The starting design is a nanobody that rests its CDR2 and CDR3 loops on a strand and the neighbouring helices of its target, an ArnR1-like winged helix-turn-helix domain-containing protein from Methanomicrobia.

Target: MNTEGMPLWKGTLDIPPKIGDDTKKMKRGVSTRSRWEIIQDILDVIVTTENRAKKTRIMKMAYLDWKNFQRHFGFLIDSGFIVEIDDPSEGTVYGLTRRGKELRSKLKDLELVVSV

Starting nanobody: QVQLQESGGGLVQAGSSLRLACAATGSISKNHTMGWYRQAPGKQRGMVAIIRLSGGTSYADSVKGRFTISRDNAKNTVYLQMNSLKPEDTATYYCHAQHYSIVDGDLDVIYYWGQGTQVTVSS

Folding the sequences together gives this model.
């Protein structure tokens, strides 16, 4: 079935490049991300999924447990930074509003200032 | 244009229950975030309960366990069941709805408010 020269799937084939991404991960992957770092991660996931992201994808890719996700996600919806969209092919998906895009931009500016 | 019509307010004794209803009519889709805010004299308007398109809910800490928000999407109506009412719950209760639109390729949120319904809880 599988030979020594082919990666057996058991998990090696899709390992992403480690070094370029790890710099951002080290700053964010600490279990004590600030509220605003978490919000930035949520907004980034939505933007990178063509401004139409499913809730479960956001939760997974922003590295959130259910409780933290519900708190921050609810704030973003209720404050008008993201909206729910009834997509004919995907069901309920989420996108950034104009205010949400502005918030993301300001958070990125702040990150540059504090990251040195 | 969207119109929100509240009903169900009134004067009740502490410990009683009330059920508010808010019907949305006009150029509104059946599916968007709706909820209730309240304002007592001399206070800022504050969130009471929100129900989202997905069915997710949020509540103010002061009403958790006593108030329940629900919606009937077929009727574009949201309900607030208020149990164990306290004098501190006395306020004008406003229905609130968020609707999105697309302007020049961007999503925007439009907010709608009802005229308010008075809830008075006597001790």
């Amino acid at each position: 079935m599988n030979t020594e020269g082919m990666p057996l799937w058991k998990g090696t084939l899709d390992i992403p490049p480690k070094i370029g991404d790890d710099t951002k991960k080290m700053k964010r992957g600490v279990s004590t991300r600030s509220r605003w770092e978490i919000i930035q991660d949520i907004l980034d996931v939505i933007v990178t999924t063509e401004n139409r992201a499913k809730k479960t994808r956001i939760m997974k890719m922003a590295y959130l447990d259910w409780k933290n996700f519900q708190r921050h996600f609810g704030f973003l919806i209720d404050s008008g930074f993201i909206v729910e969209i009834d997509d004919p092919s995907e069901g309920t998906v989420y996108g950034l509003t104009r205010r949400g895009k502005e918030l993301r931009s300001k958070l990125k500016d702040l990150e540059l200032v504090v990251s040195v | 244009q969207v119109q929100l019509q509240e009903s169900g307010g009134g004067l009740v004794q502490a410990g009683s229950s009330l059920r508010l209803a808010c019907a949305a009519t006009g150029s509104i889709s059946k599916n968007h975030t709706m909820g209730w805010y309240r304002q007592a004299p001399g206070k800022q308007r504050g969130m009471v309960a929100i129900i989202r398109l997905s069915g997710g809910t949020s509540y103010a800490d002061s009403v958790k366990g006593r108030f329940t928000i629900s919606r009937d999407n077929a009727k574009n109506t949201v309900y607030l069941q208020m149990n164990s009412l306290k004098p501190e719950d006395t306020a004008t209760y406003y229905c609130h709805a968020q609707h999105y639109s697309i302007v020049d390729g961007d999503l925007d949120v439009i907010y709608y408010w009802g005229q308010g319904t008075q809830v008075t809880v006597s001790s």

All structures and outcomes here are computed, with no experiment to confirm them. Numbering is sequential along each chain, not by an antibody scheme.

CDR2 meets the target's helical Ile77 and Asp78 and its strand residue Glu84. CDR3 covers the target's Val83 and Ile85 and sets acidic side chains against its Arg98 and Lys101. Each trial alters the baseline, the best design so far. Swapped residues are always the nanobody's, and the partners they touch are the target's.

Trial 1: CDR1's His32 has no steady contact, and CDR2's Ser54 hydrogen-bonds to Glu84. What do His32→Asn and Ser54→Asp do?

Prediction: The pair outperforms the start in silico and becomes the baseline. Asn32 grazes Val83 and Glu84. Asp54 keeps a backbone hydrogen bond to Glu84, bonds to Tyr94 and forms a salt bridge with Lys55, which may outweigh having two acids close together.

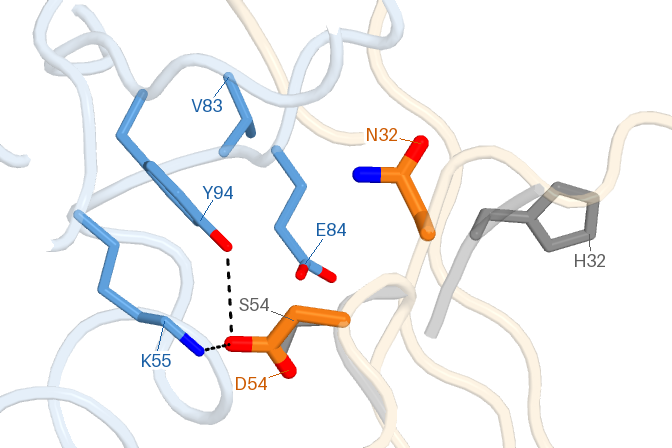
Ser54→Asp and His32→Asn near the target's Lys55, Val83, Glu84 and Tyr94, with old side chains gray, new ones orange and target residues blue. Here and below, any dashes link polar atoms that lie close in one sampled model; the text goes by what most predictions agree on, which may be fewer bonds.

Trial 2: CDR1's Asn31 brushes Asp86, while Asp54 holds Lys55, Glu84 and Tyr94. How do Asn31→Ile and Asp54→Ser fare?

Prediction: A predicted loss. Ile31 finds no steady partner, and Ser54 bonds only to Glu84. Giving up Lys55 and Tyr94 is a likely cause, though some CDR3 contacts also disappear.

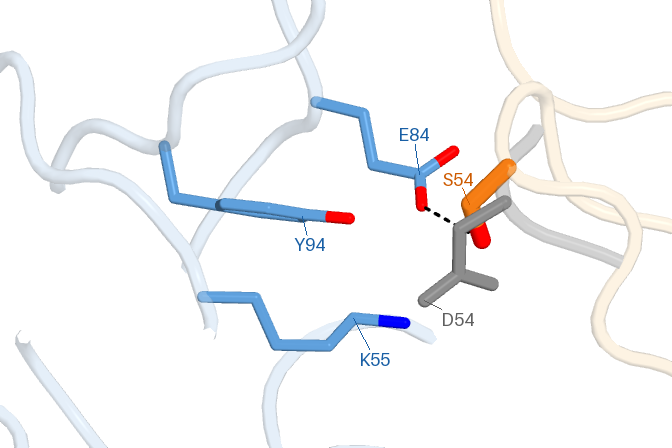
Asp54→Ser beside the target's Lys55, Glu84 and Tyr94.

Trial 3: Leu53 in CDR2 lies against Glu84 with a backbone hydrogen bond, and Asp108 in CDR3 pairs with Arg98. What follows from Leu53→Asn and Asp108→Tyr?

Prediction: The swaps are predicted to weaken binding greatly, leaving no reliable binding geometry. Tyrosine cannot offset arginine's charge, and asparagine offers less greasy surface than leucine; either could matter.

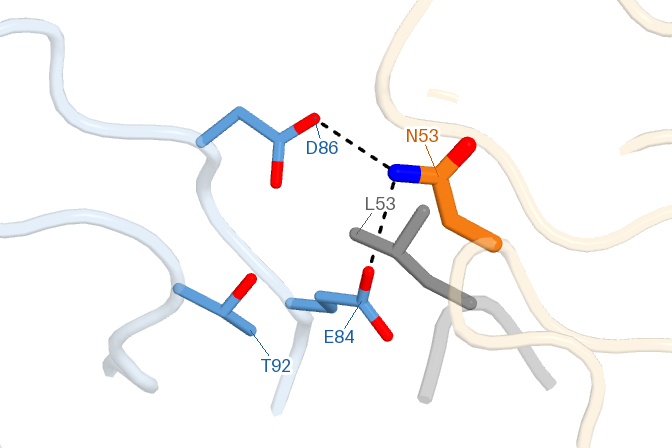
Leu53→Asn with the target's Glu84, Asp86 and Thr92.

Trial 4: Asp54 and Asp108 form salt bridges with Lys55 and Arg98, respectively. What happens with Asp54→Asn and Asp108→Ser?

Prediction: The variant badly underperforms in silico, and its placement is uncertain. Both replacements can hydrogen-bond but are neutral, suggesting that polarity alone cannot stand in for charge at one or both sites.

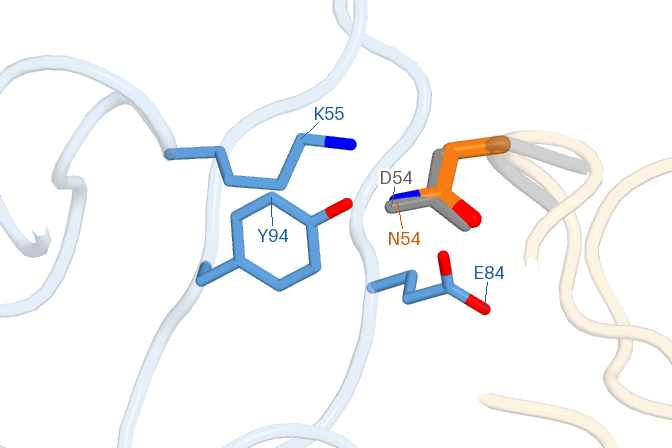
Asp54→Asn near the target's Lys55, Glu84 and Tyr94.

Trial 5: CDR3's Val103 makes a backbone hydrogen bond to Arg98, which is also Asp108's partner. What about Val103→Pro and Asp108→Asn?

Prediction: A large predicted loss, without a dependable pose. Proline constrains the loop, and asparagine keeps aspartate's shape but drops its charge. Three heavy losses now share the removal of Asp108, which implicates it without isolating it.

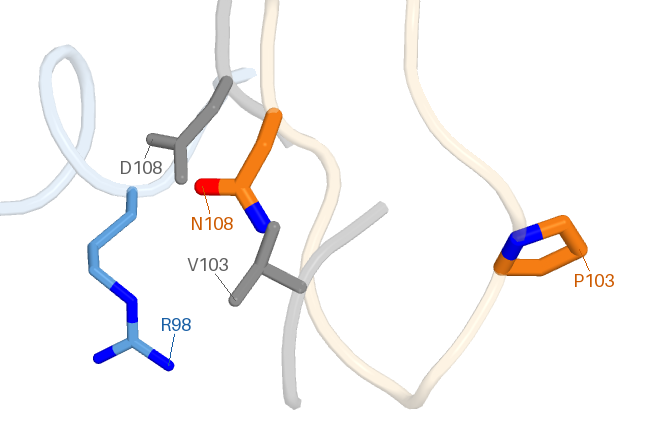
Asp108→Asn and Val103→Pro by the target's Arg98.

Trial 6: Asn32 lightly touches Val83 and Glu84, and Leu53 both contacts and hydrogen-bonds to Glu84. How do Asn32→Leu and Leu53→Pro compare?

Prediction: They are predicted to weaken binding. Leu32 makes no lasting contact. Pro53 still leans on Glu84 but loses the hydrogen bond, and neighbouring Asp54 loses its bonds to Glu84 and Tyr94. Proline, rigid and lacking a backbone NH, may distort CDR2.

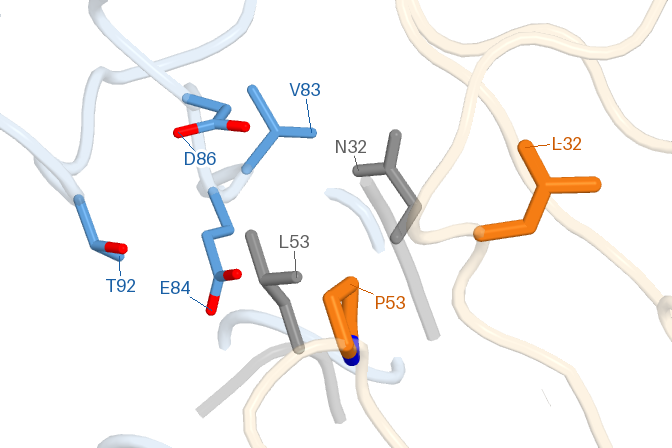
Leu53→Pro and Asn32→Leu near the target's Val83, Glu84, Asp86 and Thr92.

Trial 7: Asn31 skims Asp86, and CDR2's Ile50 rests on Asp78. What comes of Asn31→Asp and Ile50→Arg?

Prediction: This combination underperforms in silico. Asp31 has no steady contact, and Arg50 lies against Asp78 without a salt bridge. These small contact changes do not explain the loss.

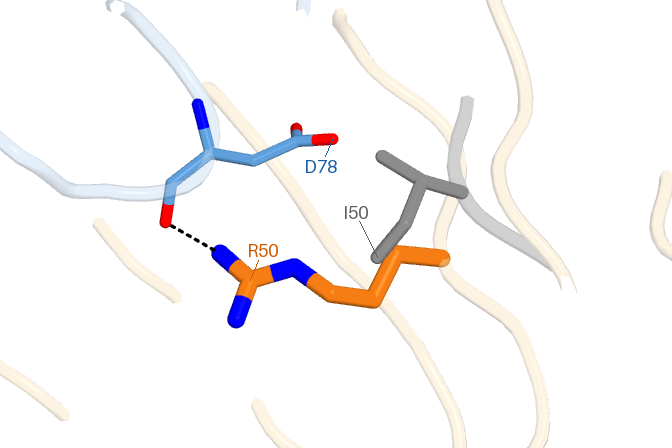
Ile50→Arg next to the target's Asp78.

Trial 8: The nanobody's Arg52 lies along Gly74 and Ile77 and pairs with Asp78, while its Tyr100 covers Val83 and Ile85. What is the effect of Arg52→Lys and Tyr100→His?

Prediction: The predicted loss is severe, and the complex cannot be modelled with confidence. Lysine keeps the charge but lacks arginine's broad, flat tip, and histidine is smaller and more polar than tyrosine. Either may fit its patch poorly.

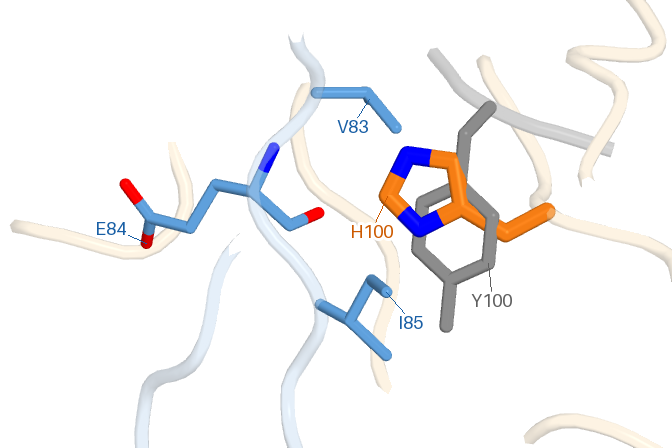
Tyr100→His over the target's Val83, Glu84 and Ile85.

Trial 9: In CDR3, Ile102 has no regular partner, and Asp106 pairs with Arg98 and Lys101. Where do Ile102→Glu and Asp106→Glu lead?

Prediction: To a predicted gain, and both swaps join the baseline. Glu102 forms a salt bridge with a target loop residue, Arg52, while Glu106 keeps the one to Lys101. The added charge pair plausibly outweighs the contacts lost, including Val103's bond to Arg98.

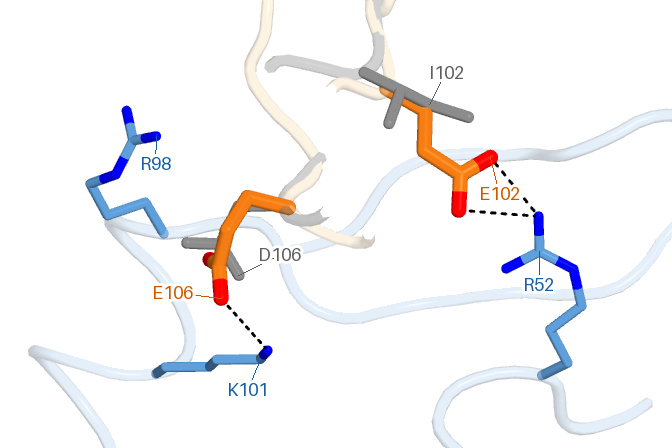
Asp106→Glu and Ile102→Glu with the target's Arg52, Arg98 and Lys101.

Trial 10: Asn32 now lacks a steady contact, and Leu53 sits on Glu84. CDR3's Leu107 nestles among Val83, Ile85, Gly95, Leu96 and Thr97, bonding backbone to backbone with Arg98. What do Asn32→Phe, Leu53→Lys and Leu107→Ile bring?

Prediction: Together they are predicted to strengthen binding and are carried forward. Phe32 settles on Glu84. Lys53 keeps leucine's contacts, touches Thr92 and adds a salt bridge to Asp86, probably a good match for this acidic strand. Ile107 retains Val83, Thr97 and the backbone bond. No swap can be credited alone.

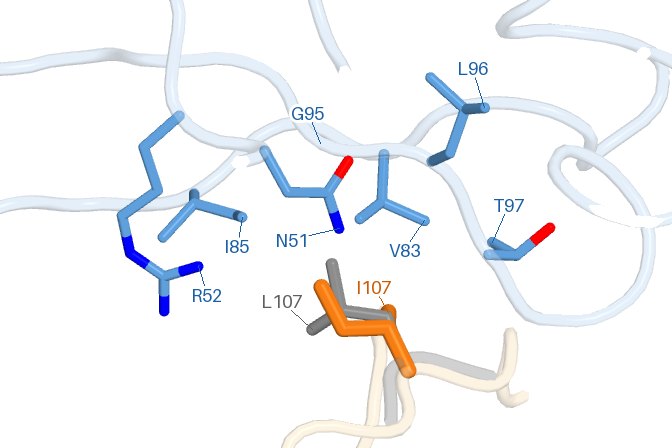
Leu107→Ile among target residues including Val83, Ile85, Gly95, Leu96 and Thr97.

Trial 11: CDR2's Ser58 hydrogen-bonds to Asp78, CDR3's Gln98 bonds to the backbone of Ile77, and Tyr100 covers Val83 and Ile85. How do Ser58→Arg, Gln98→Tyr and Tyr100→Lys turn out?

Prediction: The trio underperforms heavily in silico, with no trustworthy pose. Larger side chains may crowd the target's helix, and lysine brings charge to a hydrophobic patch.

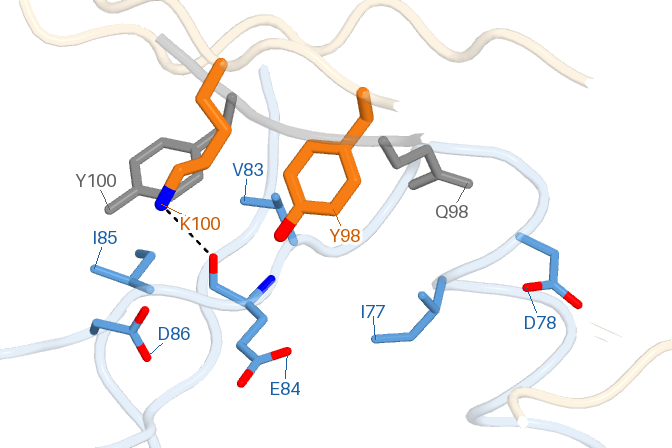
Tyr100→Lys and Gln98→Tyr near the target's Ile77, Asp78, Val83 and Ile85.

Trial 12: CDR1's Thr33 hydrogen-bonds to Glu84, Asp54 pairs with Lys55, and Tyr100 lies on Val83 and Ile85. What results from Thr33→Ile, Asp54→Ile and Tyr100→Ser?

Prediction: A steep predicted loss, with the nanobody's position unresolved. A hydroxyl, a charge and an aromatic ring vanish together, so the cause may be shared.

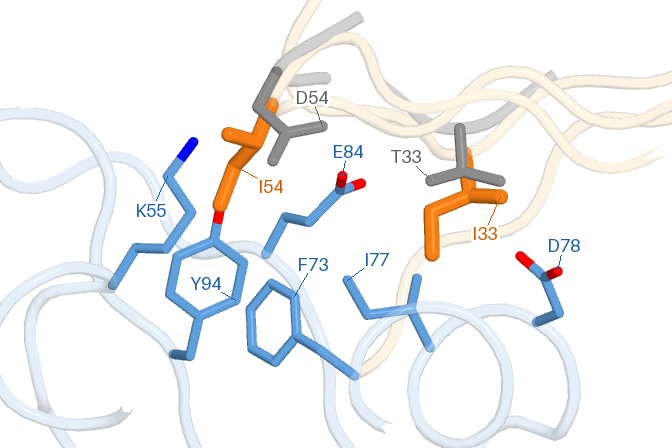
Asp54→Ile and Thr33→Ile among target residues including Lys55, Ile77, Glu84 and Tyr94.

Trial 13: Thr33 and Ser58 hydrogen-bond to Glu84 and Asp78, respectively. What if the swaps are just Thr33→Ile and Ser58→Arg?

Prediction: They are predicted to weaken binding sharply. Arg58 gains a salt bridge with Asp78, but Ile33 only grazes Ile77, and the nanobody's Phe32 and Lys53 lose contacts with Glu84. The new charge pair apparently cannot repay a looser hold on the strand.

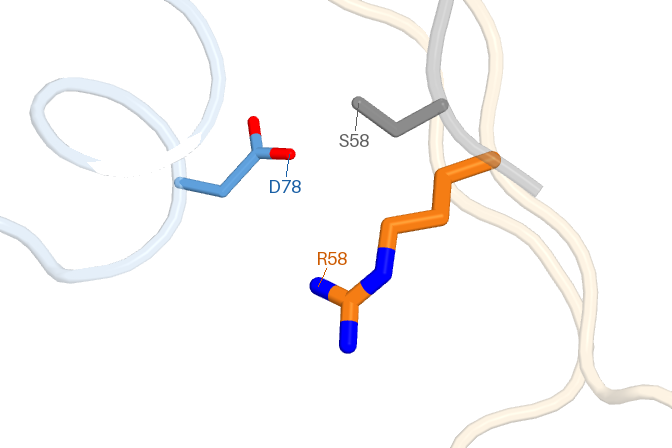
Ser58→Arg beside the target's Asp78.

Trial 14: Asn31 has no steady partner, and Phe32 rests on Glu84. What changes with Asn31→Ile and Phe32→Asn?

Prediction: The variant outperforms the baseline in silico and replaces it. Ile31 still makes no lasting contact, but Asn32 now lies against Val83 and hydrogen-bonds to the backbone of Ile82 and Glu84. Tyr100 also bonds to Glu84's backbone, while Thr33 and Lys53 lose their hydrogen bonds to that residue. An amide suits an exposed strand edge, though Asn32 did little earlier, so its benefit probably depends on the surrounding swaps.

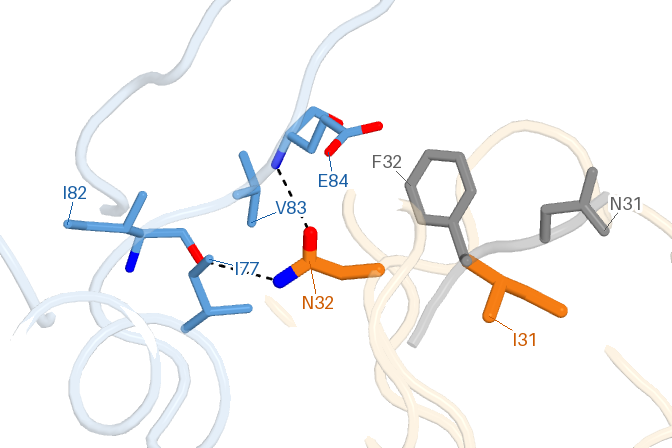
Phe32→Asn and Asn31→Ile near the target's Ile77, Ile82, Val83 and Glu84.

Trial 15: Asn32 holds the strand edge, the nanobody's Arg52 meets Gly74, Ile77 and Asp78, and Ile107 touches Val83, Gly95, Thr97 and Arg98. How do Asn32→Gly, Arg52→Lys and Ile107→Asn perform?

Prediction: The predicted loss is large, and no convincing pose emerges. Glycine removes the bonding amide, lysine again displaces arginine, and asparagine puts a polar group in a largely nonpolar niche; any could contribute.

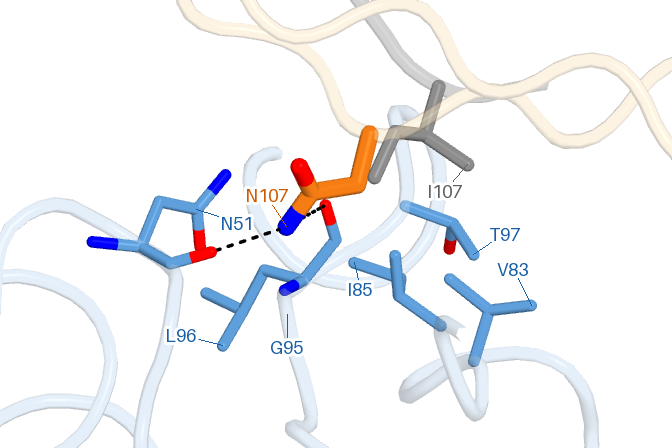
Ile107→Asn among target residues including Val83, Gly95 and Thr97.

Trial 16: Asp54 pairs with Lys55, Tyr100 spans Val83 to Ile85, and CDR3's Tyr111 brushes Ser79, Gly80 and Arg99. What do Asp54→Gly, Tyr100→Val and Tyr111→Phe produce?

Prediction: This design underperforms by a wide margin in silico. Phe111 settles against Arg99, but Gly54 merely skims Glu84, Val100 reaches only Val83, and Asn32 loses its hydrogen bonds. The two shortened side chains probably leave the strand poorly held.

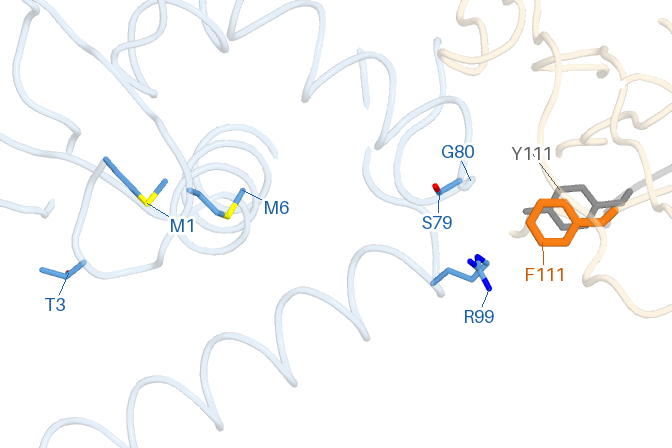
Tyr111→Phe near target residues including Ser79, Gly80 and Arg99.

Trial 17: Ile50 rests on Asp78, Lys53 lies on Glu84 and pairs with Asp86, and Tyr111 grazes Ser79, Gly80 and Arg99. What follows from Ile50→Arg, Lys53→Tyr and Tyr111→Leu?

Prediction: The swaps are predicted to weaken binding substantially. Arg50 forms a salt bridge with Asp78 this time, and the nanobody's Lys30 takes over Asp86. Yet Tyr53 hardly reaches Glu84, Leu111 has no steady contact, and Asn32 slips off Ile82 and Val83. Poorer packing may outweigh the new charge pairs.

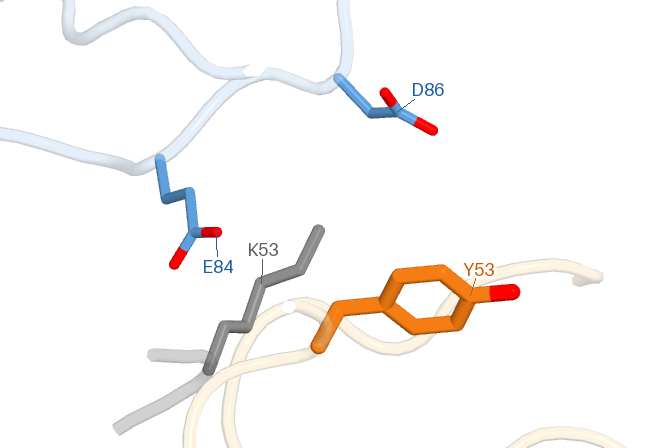
Lys53→Tyr by the target's Glu84 and Asp86.

The best design is the one from trial 14, which far outperforms the start in silico and has a confidently modelled interface. It carries Asn31→Ile, His32→Asn, Leu53→Lys, Ser54→Asp, Ile102→Glu, Asp106→Glu and Leu107→Ile.

Final nanobody: QVQLQESGGGLVQAGSSLRLACAATGSISKINTMGWYRQAPGKQRGMVAIIRKDGGTSYADSVKGRFTISRDNAKNTVYLQMNSLKPEDTATYYCHAQHYSEVDGEIDVIYYWGQGTQVTVSS

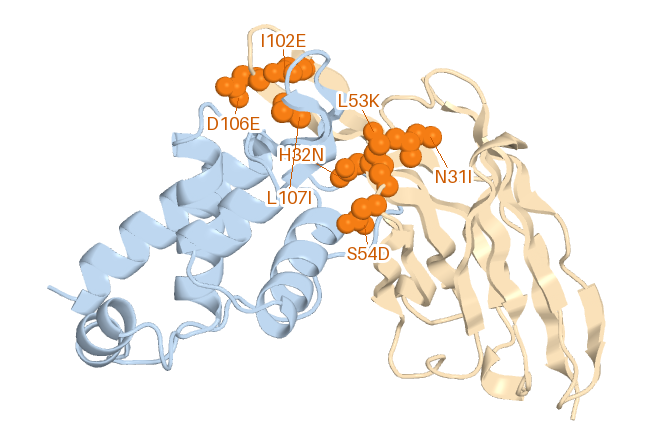
The whole final complex, with the target pale blue, the nanobody pale orange and side chains that differ from the start as orange spheres.

What does this target want from a binder? Since every trial combines swaps, each preference is an inference. Along the target's strand from Ile82 to Asp86, the predictions favor an amide at nanobody position 32 for the backbone, tyrosine at 100 over Val83 and Ile85, and a branched hydrophobic residue at 107. Around that core they favor matched charges: nanobody Arg52 for Asp78, Lys53 for Asp86 and Asp54 for Lys55, with acids at 102, 106 and 108 facing the target's Arg52, Lys101 and Arg98. Ser58 and Gln98 on the nanobody add hydrogen bonds to the helix at Ile77 and Asp78.

The predictions argue against neutralizing nanobody positions 54 or 108, replacing Tyr100, or putting lysine at 52, proline at 53 or isoleucine at 33. They also disfavor extra arginines at 50 or 58, which accompany losses even when they form a salt bridge.